The target is a spore coat protein U domain-containing protein from Cyanophyceae.

Target sequence: MNHQPIKQVSEGLKQMIRKSLIASTLVLCGTVAFTSAAKAETADVHFTAQVPSSCTFSNVVNGTLGLNLAGTTLDSTLSGTAGTAQLTCNNILATLTADAPAVATAADGYDHSTAVTTVGVTGTGANVVAIAAPGVPTPIPLTGTTDLTVNMSTTTLTPIPSGDYDFFVRLTVAP

Starting binder sequence: SAEAFRARVAEYERQQAEAQKESVEAQKEIIRRAQESGFSDLGKMREEMRKLFAEATQVLARIREEFLEELRQAQ

Backbone model:
Amino acid sequence: MNHQPIKQVSEGLKQMIRKSLIASTLVLCGTVAFTSAAKAETADVHFTAQVPSSCTFSNVVNGTLGLNLAGTTLDSTLSGTAGTAQLTCNNILATLTADAPAVATAADGYDHSTAVTTVGVTGTGANVVAIAAPGVPTPIPLTGTTDLTVNMSTTTLTPIPSGDYDFFVRLTVAP
Amino acid sequence: SAEAFRARVAEYERQQAEAQKESVEAQKEIIRRAQESGFSDLGKMREEMRKLFAEATQVLARIREEFLEELRQAQ
């Protein structure tokens, strides 16, 4: 009992020390090999922009007015041709307002302050639009291009004087 | 009288503006409901808007025609 236990313990200790050293070396080599071979380095390169809300009128085509049989109304719908424009917005929930028809030029004797005017705007495409009262903001809820048709009339109590006329309807868009 | 005429023109303008504002408020409601759905059915929103437009146009045309008839009768 006494000589075999001492000799067996000495051999077991040597084996335990060698196994410990091999395990430590393998762990260190394994960690270095794993970290060197398995990792990819990445970087996120960010780009930023700020795009403001924008609405643009394009392709504006002027209309014409015709005179009624009584000579008291100039009108684009019945006797003339409508004006047209395109409205393109990159934002949602814009608004469109049409002003009452205003005079650029008129014949002597035409008094716009006593005339009764009408305006009409219809739109199709990205948005459906209807305006018949001047100065009332109307929703343009969607992005894209809306094709606008603009009509007007002016009516006087007495015959409209002969001469040259140029009226305008101001369209205003707010993004 | 001139004062009565100006008062009638002002009433016409108020009627037109009020009818248009009512139409716009109804349009905003349609858009609000569509926006809450994330615009999941744009066809439905557009059809509702088109129907509202047809109704509003009839009301506004009626207001204008009644006023113009009164002007013709005053001539």

All structures and binding effects here come from computation rather than measurement.

## Step 1

Problem: Does changing isoleucine 31 to serine and phenylalanine 53 to tyrosine make the binder stickier?

Solution: No, it is predicted to be less sticky. Ile31 originally rests on target Pro139 and Pro141, and Phe53 on target Ala130. Both substitutions add polarity at greasy contacts, a plausible cost, but the variant has no reliable pose to show this. The starting design stays.

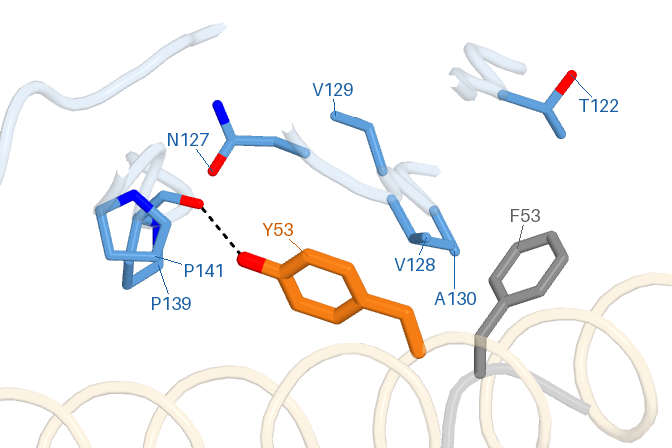
Phenylalanine 53 to tyrosine near target Val128, Val129 and Ala130, with the old side chain gray, the new one orange and target residues blue. In every panel, a dashed line is a polar contact in that particular model; the text goes by what most predictions agree on, which may be fewer bonds.

## Step 2

Problem: Does changing binder lysine 21 to leucine and leucine 42 to tyrosine retain, exceed or fall short of the starting design's binding?

Solution: It falls short in the prediction and is dropped. Lys21 originally lies against target Val136, and Leu42 against target Leu142. The variant cannot be placed with confidence, so the cause is unclear.

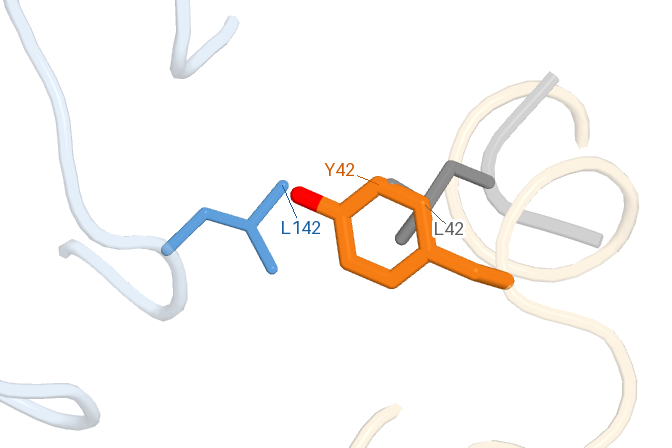
Leucine 42 to tyrosine beside target Leu142.

## Step 3

Problem: How does changing binder isoleucine 31 to phenylalanine and phenylalanine 39 to tyrosine affect binding?

Solution: It sharply erodes predicted binding and is discarded. Ile31 covers the target's two prolines, while Phe39, in the binder's loop, meets target Leu142. A bulky ring or an added hydroxyl may fit these nonpolar spots poorly, though no dependable pose emerges.

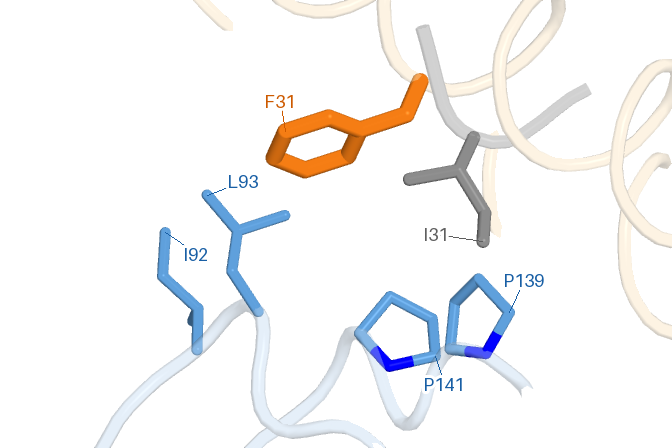
Isoleucine 31 to phenylalanine near target Ile92, Leu93, Pro139 and Pro141.

## Step 4

Problem: Is changing binder glutamine 20 to valine and arginine 46 to valine an upgrade?

Solution: No, it is a large predicted downgrade, so the starting design remains. Gln20 hydrogen-bonds to the target backbone at Ala130 and Ala132, and Arg46 does so at Ala126. The new pose is uncertain, but valine's side chain can make none of these bonds, which probably matters.

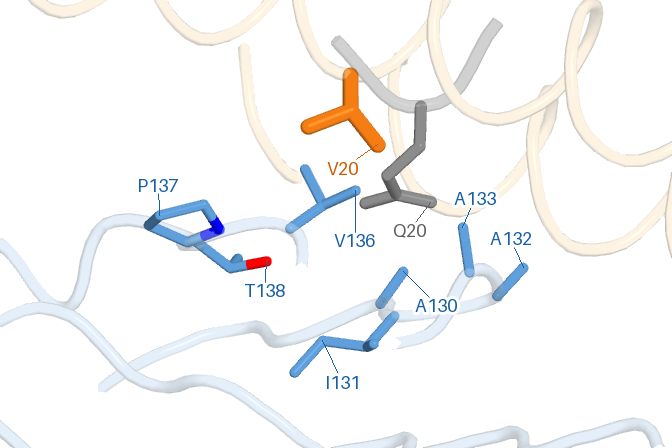
Glutamine 20 to valine near target Ala130, Ala132, Ala133 and Val136.

## Step 5

Problem: Tag the binder with arginine 50 to asparagine and threonine 57 to methionine as better, worse or a tie.

Solution: Better, by prediction, and both substitutions are kept. Position 50 only grazes target Val128 either way. Thr57 has no stable contact, whereas the longer Met57 reaches target Thr122 and Ala130, a possible source of the gain. Binder Gln20 and Arg46 add hydrogen bonds to target Thr138 and Gly125 respectively, while Phe39 leaves target Leu142.

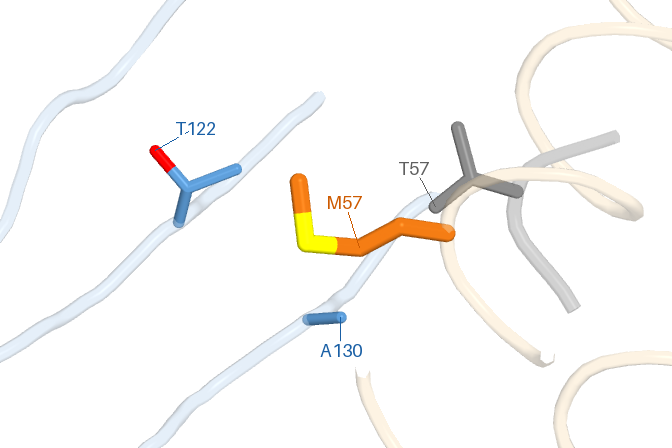
Threonine 57 to methionine beside target Thr122 and Ala130.

## Step 6

Problem: Predict how changing binder phenylalanine 5 to tyrosine and arginine 46 to valine affects complex formation.

Solution: It is predicted to be strongly disfavoured, so the step 5 design stands. Phe5 sits on target Val116 and Leu157; Tyr5 gives up Val116 and hydrogen-bonds to the backbone of target Thr114. Val46 loses arginine's backbone bonds and merely brushes target Val128. Either change could be responsible.

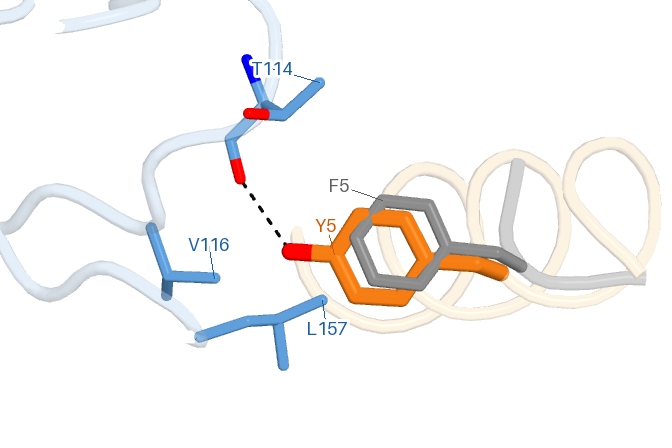
Phenylalanine 5 to tyrosine near target Thr114, Val116 and Leu157, with the old binder laid onto the new pose.

## Step 7

Problem: Does changing glutamine 16 to arginine and leucine 60 to asparagine make the binder stickier?

Solution: Yes, it is predicted to be much stickier, and both carry forward. Gln16 hardly reaches the target, while the longer Arg16 hydrogen-bonds to the backbone of target Thr117 and lies along Ala133 and Pro134. Asn60 keeps leucine's contact with target Ala132. Arginine's reach may outweigh the hydrogen bonds lost by binder Arg46 and Arg64, but it is not tested alone.

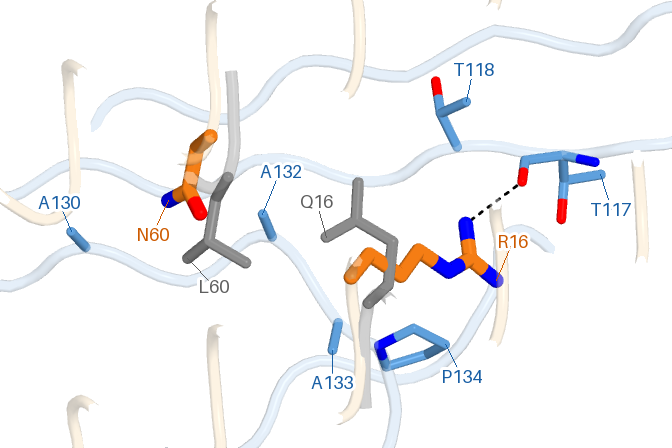
Glutamine 16 to arginine and leucine 60 to asparagine near target Thr117, Ala132, Ala133 and Pro134.

## Step 8

Problem: Does changing binder arginine 16 to tyrosine and glutamine 20 to methionine retain, exceed or fall short of the binding of the best design so far?

Solution: It falls far short in the prediction and is set aside. The pair removes two side chains that hydrogen-bond to the target backbone, at Thr117, Ala130 and Ala132. Their loss is a likely explanation, although the variant yields no trustworthy pose.

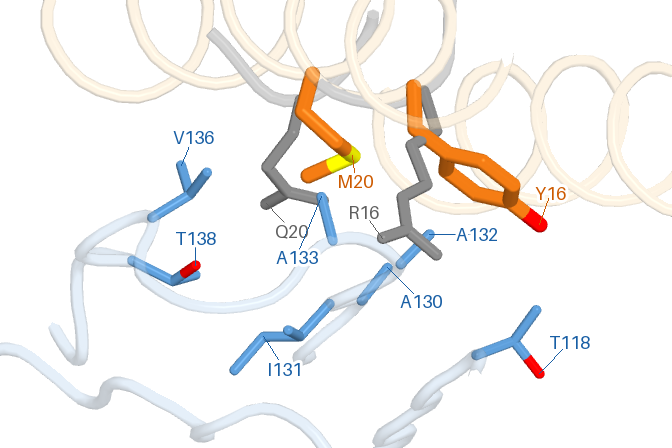
Arginine 16 to tyrosine and glutamine 20 to methionine near target Ala130, Ala132, Ala133 and Thr138.

## Step 9

Problem: How does changing binder serine 23 to tyrosine and phenylalanine 67 to methionine affect binding?

Solution: It boosts predicted binding, making this the best design so far. Ser23 has no lasting contact, but Tyr23 hydrogen-bonds to the backbone of target Ala130 and rests against Ala130 and Thr138. Met67 touches target Val116 less than phenylalanine does, so tyrosine seems the likelier contributor. Binder Gln27 also gains a backbone bond at target Pro139.

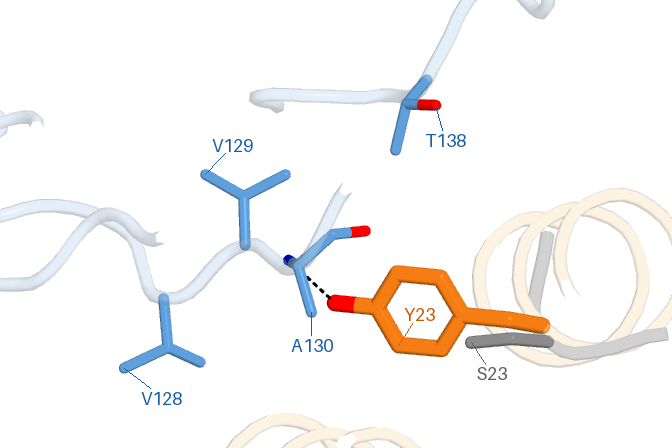
Serine 23 to tyrosine beside target Ala130 and Thr138.

## Step 10

Problem: Is changing binder alanine 17 to tryptophan and methionine 45 to tryptophan an upgrade?

Solution: No, it is a predicted downgrade and is not kept. Trp17, like alanine, only skims the target, and Trp45 meets the same target Pro141 and Leu142 as methionine. The extra bulk may disturb neighbours, since binder Arg16, Phe39 and Arg46 all lose packing.

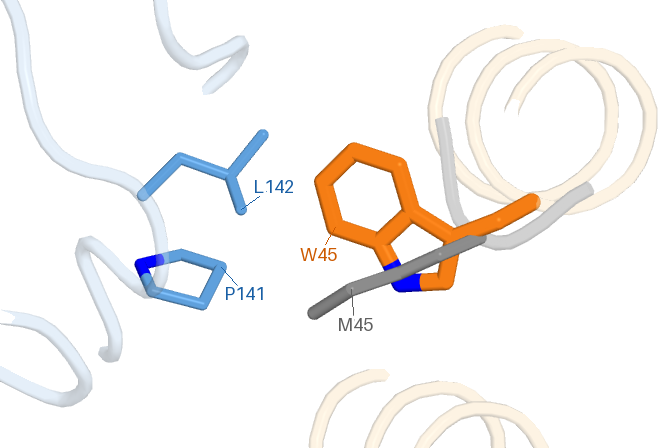
Methionine 45 to tryptophan beside target Pro141 and Leu142.

## Step 11

Problem: Tag the binder with phenylalanine 39 to leucine and asparagine 60 to tryptophan as better, worse or a tie.

Solution: Much worse, by prediction, so the step 9 design stays. Phe39 rests on target Ile92, a contact that Leu39 loses. Trp60 spreads from target Ala132 onto Ala130 and Ile131, but binder Arg16 comes off target Ala133 and Pro134, perhaps through crowding.

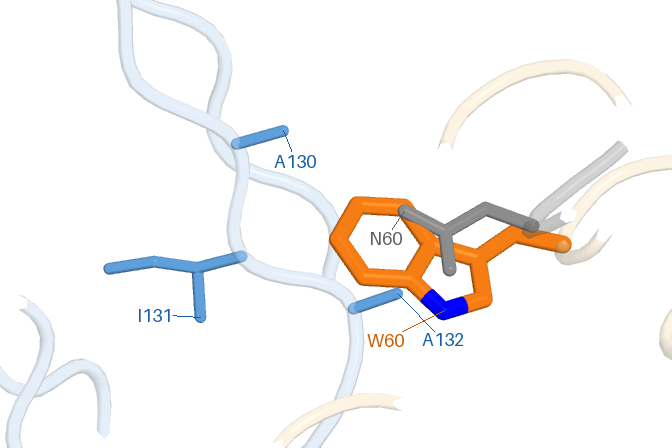
Asparagine 60 to tryptophan beside target Ala130, Ile131 and Ala132.

## Step 12

Problem: Predict how changing binder arginine 6 to asparagine and alanine 17 to glutamate affects complex formation.

Solution: It is predicted to be essentially unaffected, and neither substitution is adopted. Position 6 makes no steady contact either way, and Glu17 only brushes target Ala133 and Val136. Both appear peripheral.

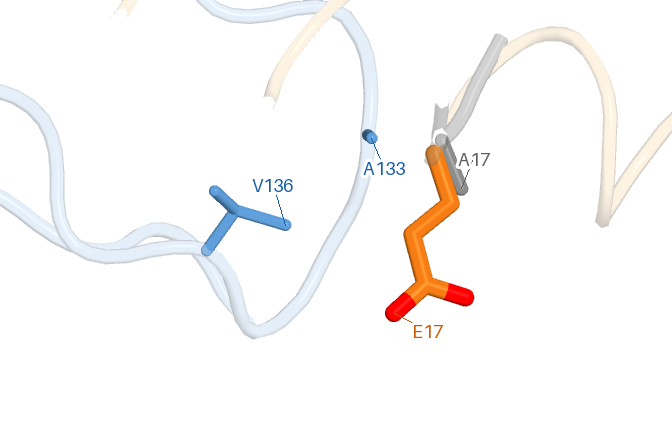
Alanine 17 to glutamate near target Ala133 and Val136.

## Step 13

Problem: Does changing phenylalanine 5 to tryptophan and glutamine 20 to methionine make the binder stickier?

Solution: No, it is predicted to be far less sticky and is dropped. Trp5 trades target Val116 and Leu157 for Thr114. Met20 keeps only its contact with target Val136, losing all of glutamine's hydrogen bonds. A new salt bridge from binder Arg6 to target Asp111 apparently cannot compensate.

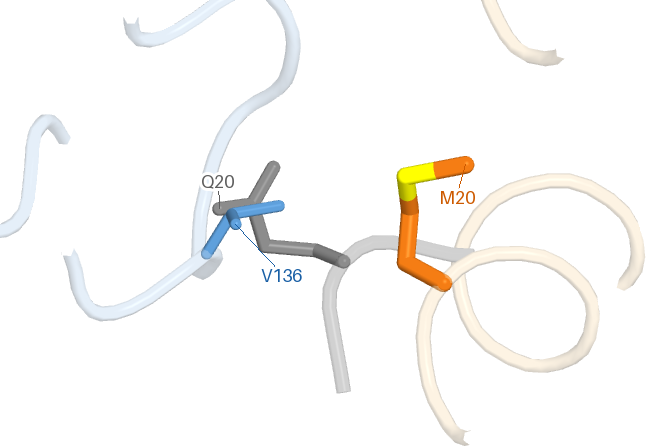
Glutamine 20 to methionine beside target Val136, with the old binder laid onto the new pose.

## Step 14

Problem: Does changing binder lysine 28 to glutamate and isoleucine 31 to leucine retain, exceed or fall short of the binding of the best design so far?

Solution: It roughly retains predicted binding, so the step 9 design stands. Position 28 just grazes target Pro139 with either charge. Leu31 loses that proline but holds target Pro141, suggesting that a similarly sized aliphatic side chain suffices.

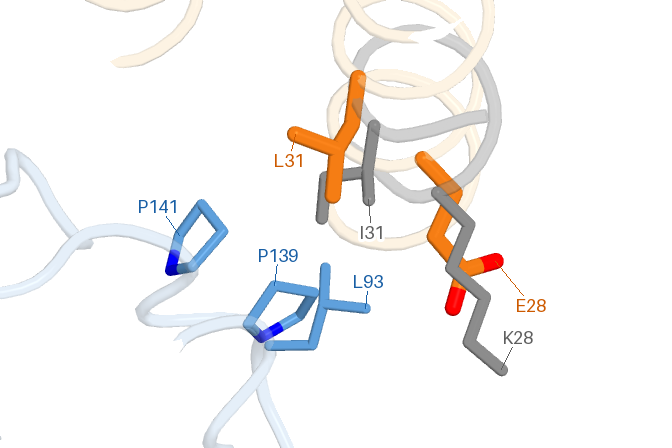
Lysine 28 to glutamate and isoleucine 31 to leucine near target Leu93, Pro139 and Pro141.

## Step 15

Problem: How does changing binder phenylalanine 5 to valine and phenylalanine 39 to methionine affect binding?

Solution: It greatly erodes predicted binding and is discarded. Val5 no longer holds target Val116 or Leu157, and Met39 loses target Ile92. Both replacements are greasy, so phenylalanine's shape probably counts as well as its hydrophobicity.

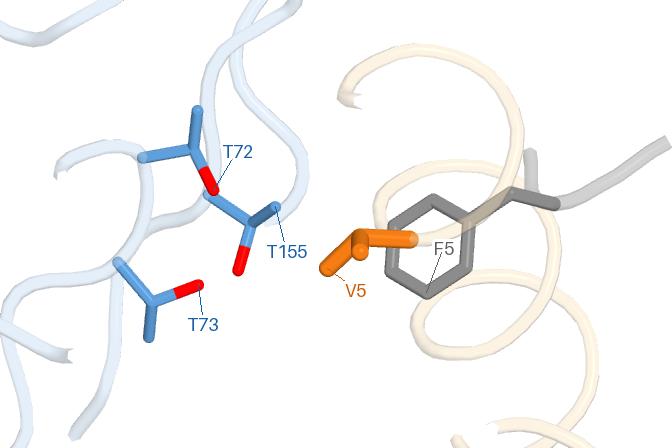
Phenylalanine 5 to valine near target Thr72, Thr73 and Thr155, with the old binder laid onto the new pose.

## Step 16

Problem: Is changing binder tyrosine 23 to histidine and asparagine 60 to aspartate an upgrade?

Solution: No, it is a large predicted downgrade and is not kept. The shorter His23 loses tyrosine's backbone bond to target Ala130 and its packing on Thr138. Asp60 loosens from target Ala132, where a negative charge may be unwelcome.

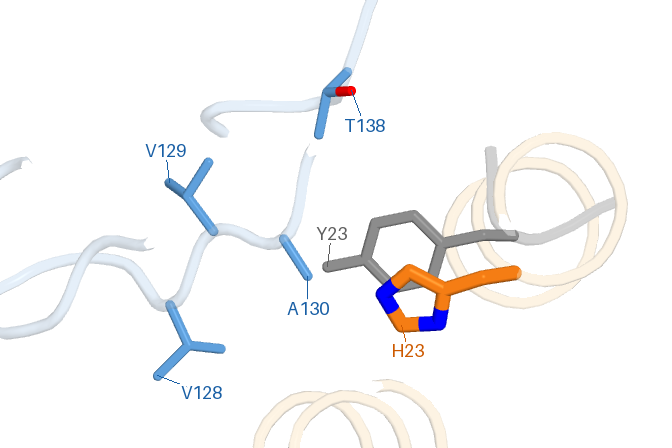
Tyrosine 23 to histidine near target Ala130 and Thr138.

## What this target wants

The best design overall comes from step 9 and is predicted to bind far better than the start. It carries Arg16, Tyr23, Asn50, Met57, Asn60 and Met67.

Final binder sequence: SAEAFRARVAEYERQRAEAQKEYVEAQKEIIRRAQESGFSDLGKMREEMNKLFAEAMQVNARIREEMLEELRQAQ

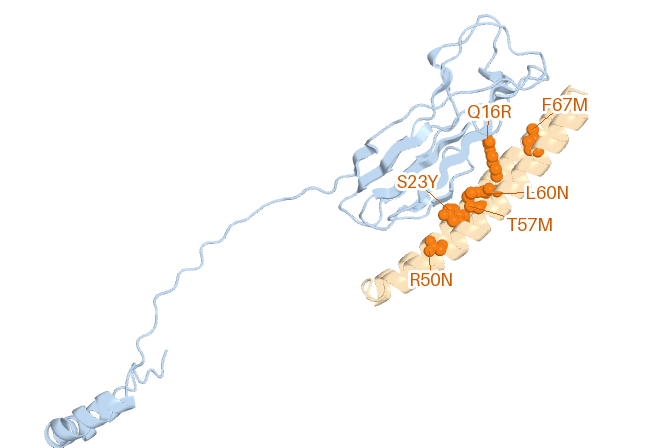
The whole final complex, with the target pale blue, the binder pale orange and side chains that differ from the start as orange spheres.

The predictions favor side chains that can reach and hydrogen-bond to the target's backbone: binder Arg16 to Thr117, Gln20 to Ala130 and Ala132, Tyr23 to Ala130, Gln27 to Pro139 and Arg46 to Ala126. Around these, they favor nonpolar packing: binder Phe5 on target Val116 and Leu157, isoleucine or leucine at 31 on Pro141, Phe39 on Ile92, Met45 on Pro141 and Leu142, Phe53 on Val128 to Ala130, and Met57 on Thr122. Binder position 60 appears to suit a medium-sized, uncharged residue.

They argue against nonpolar replacements at binder positions 20 and 46, replacing phenylalanine at 5 or 39, serine or phenylalanine at 31, and tryptophan at 45 or 60. Because every substitution comes paired with another, these preferences for individual positions remain inferences.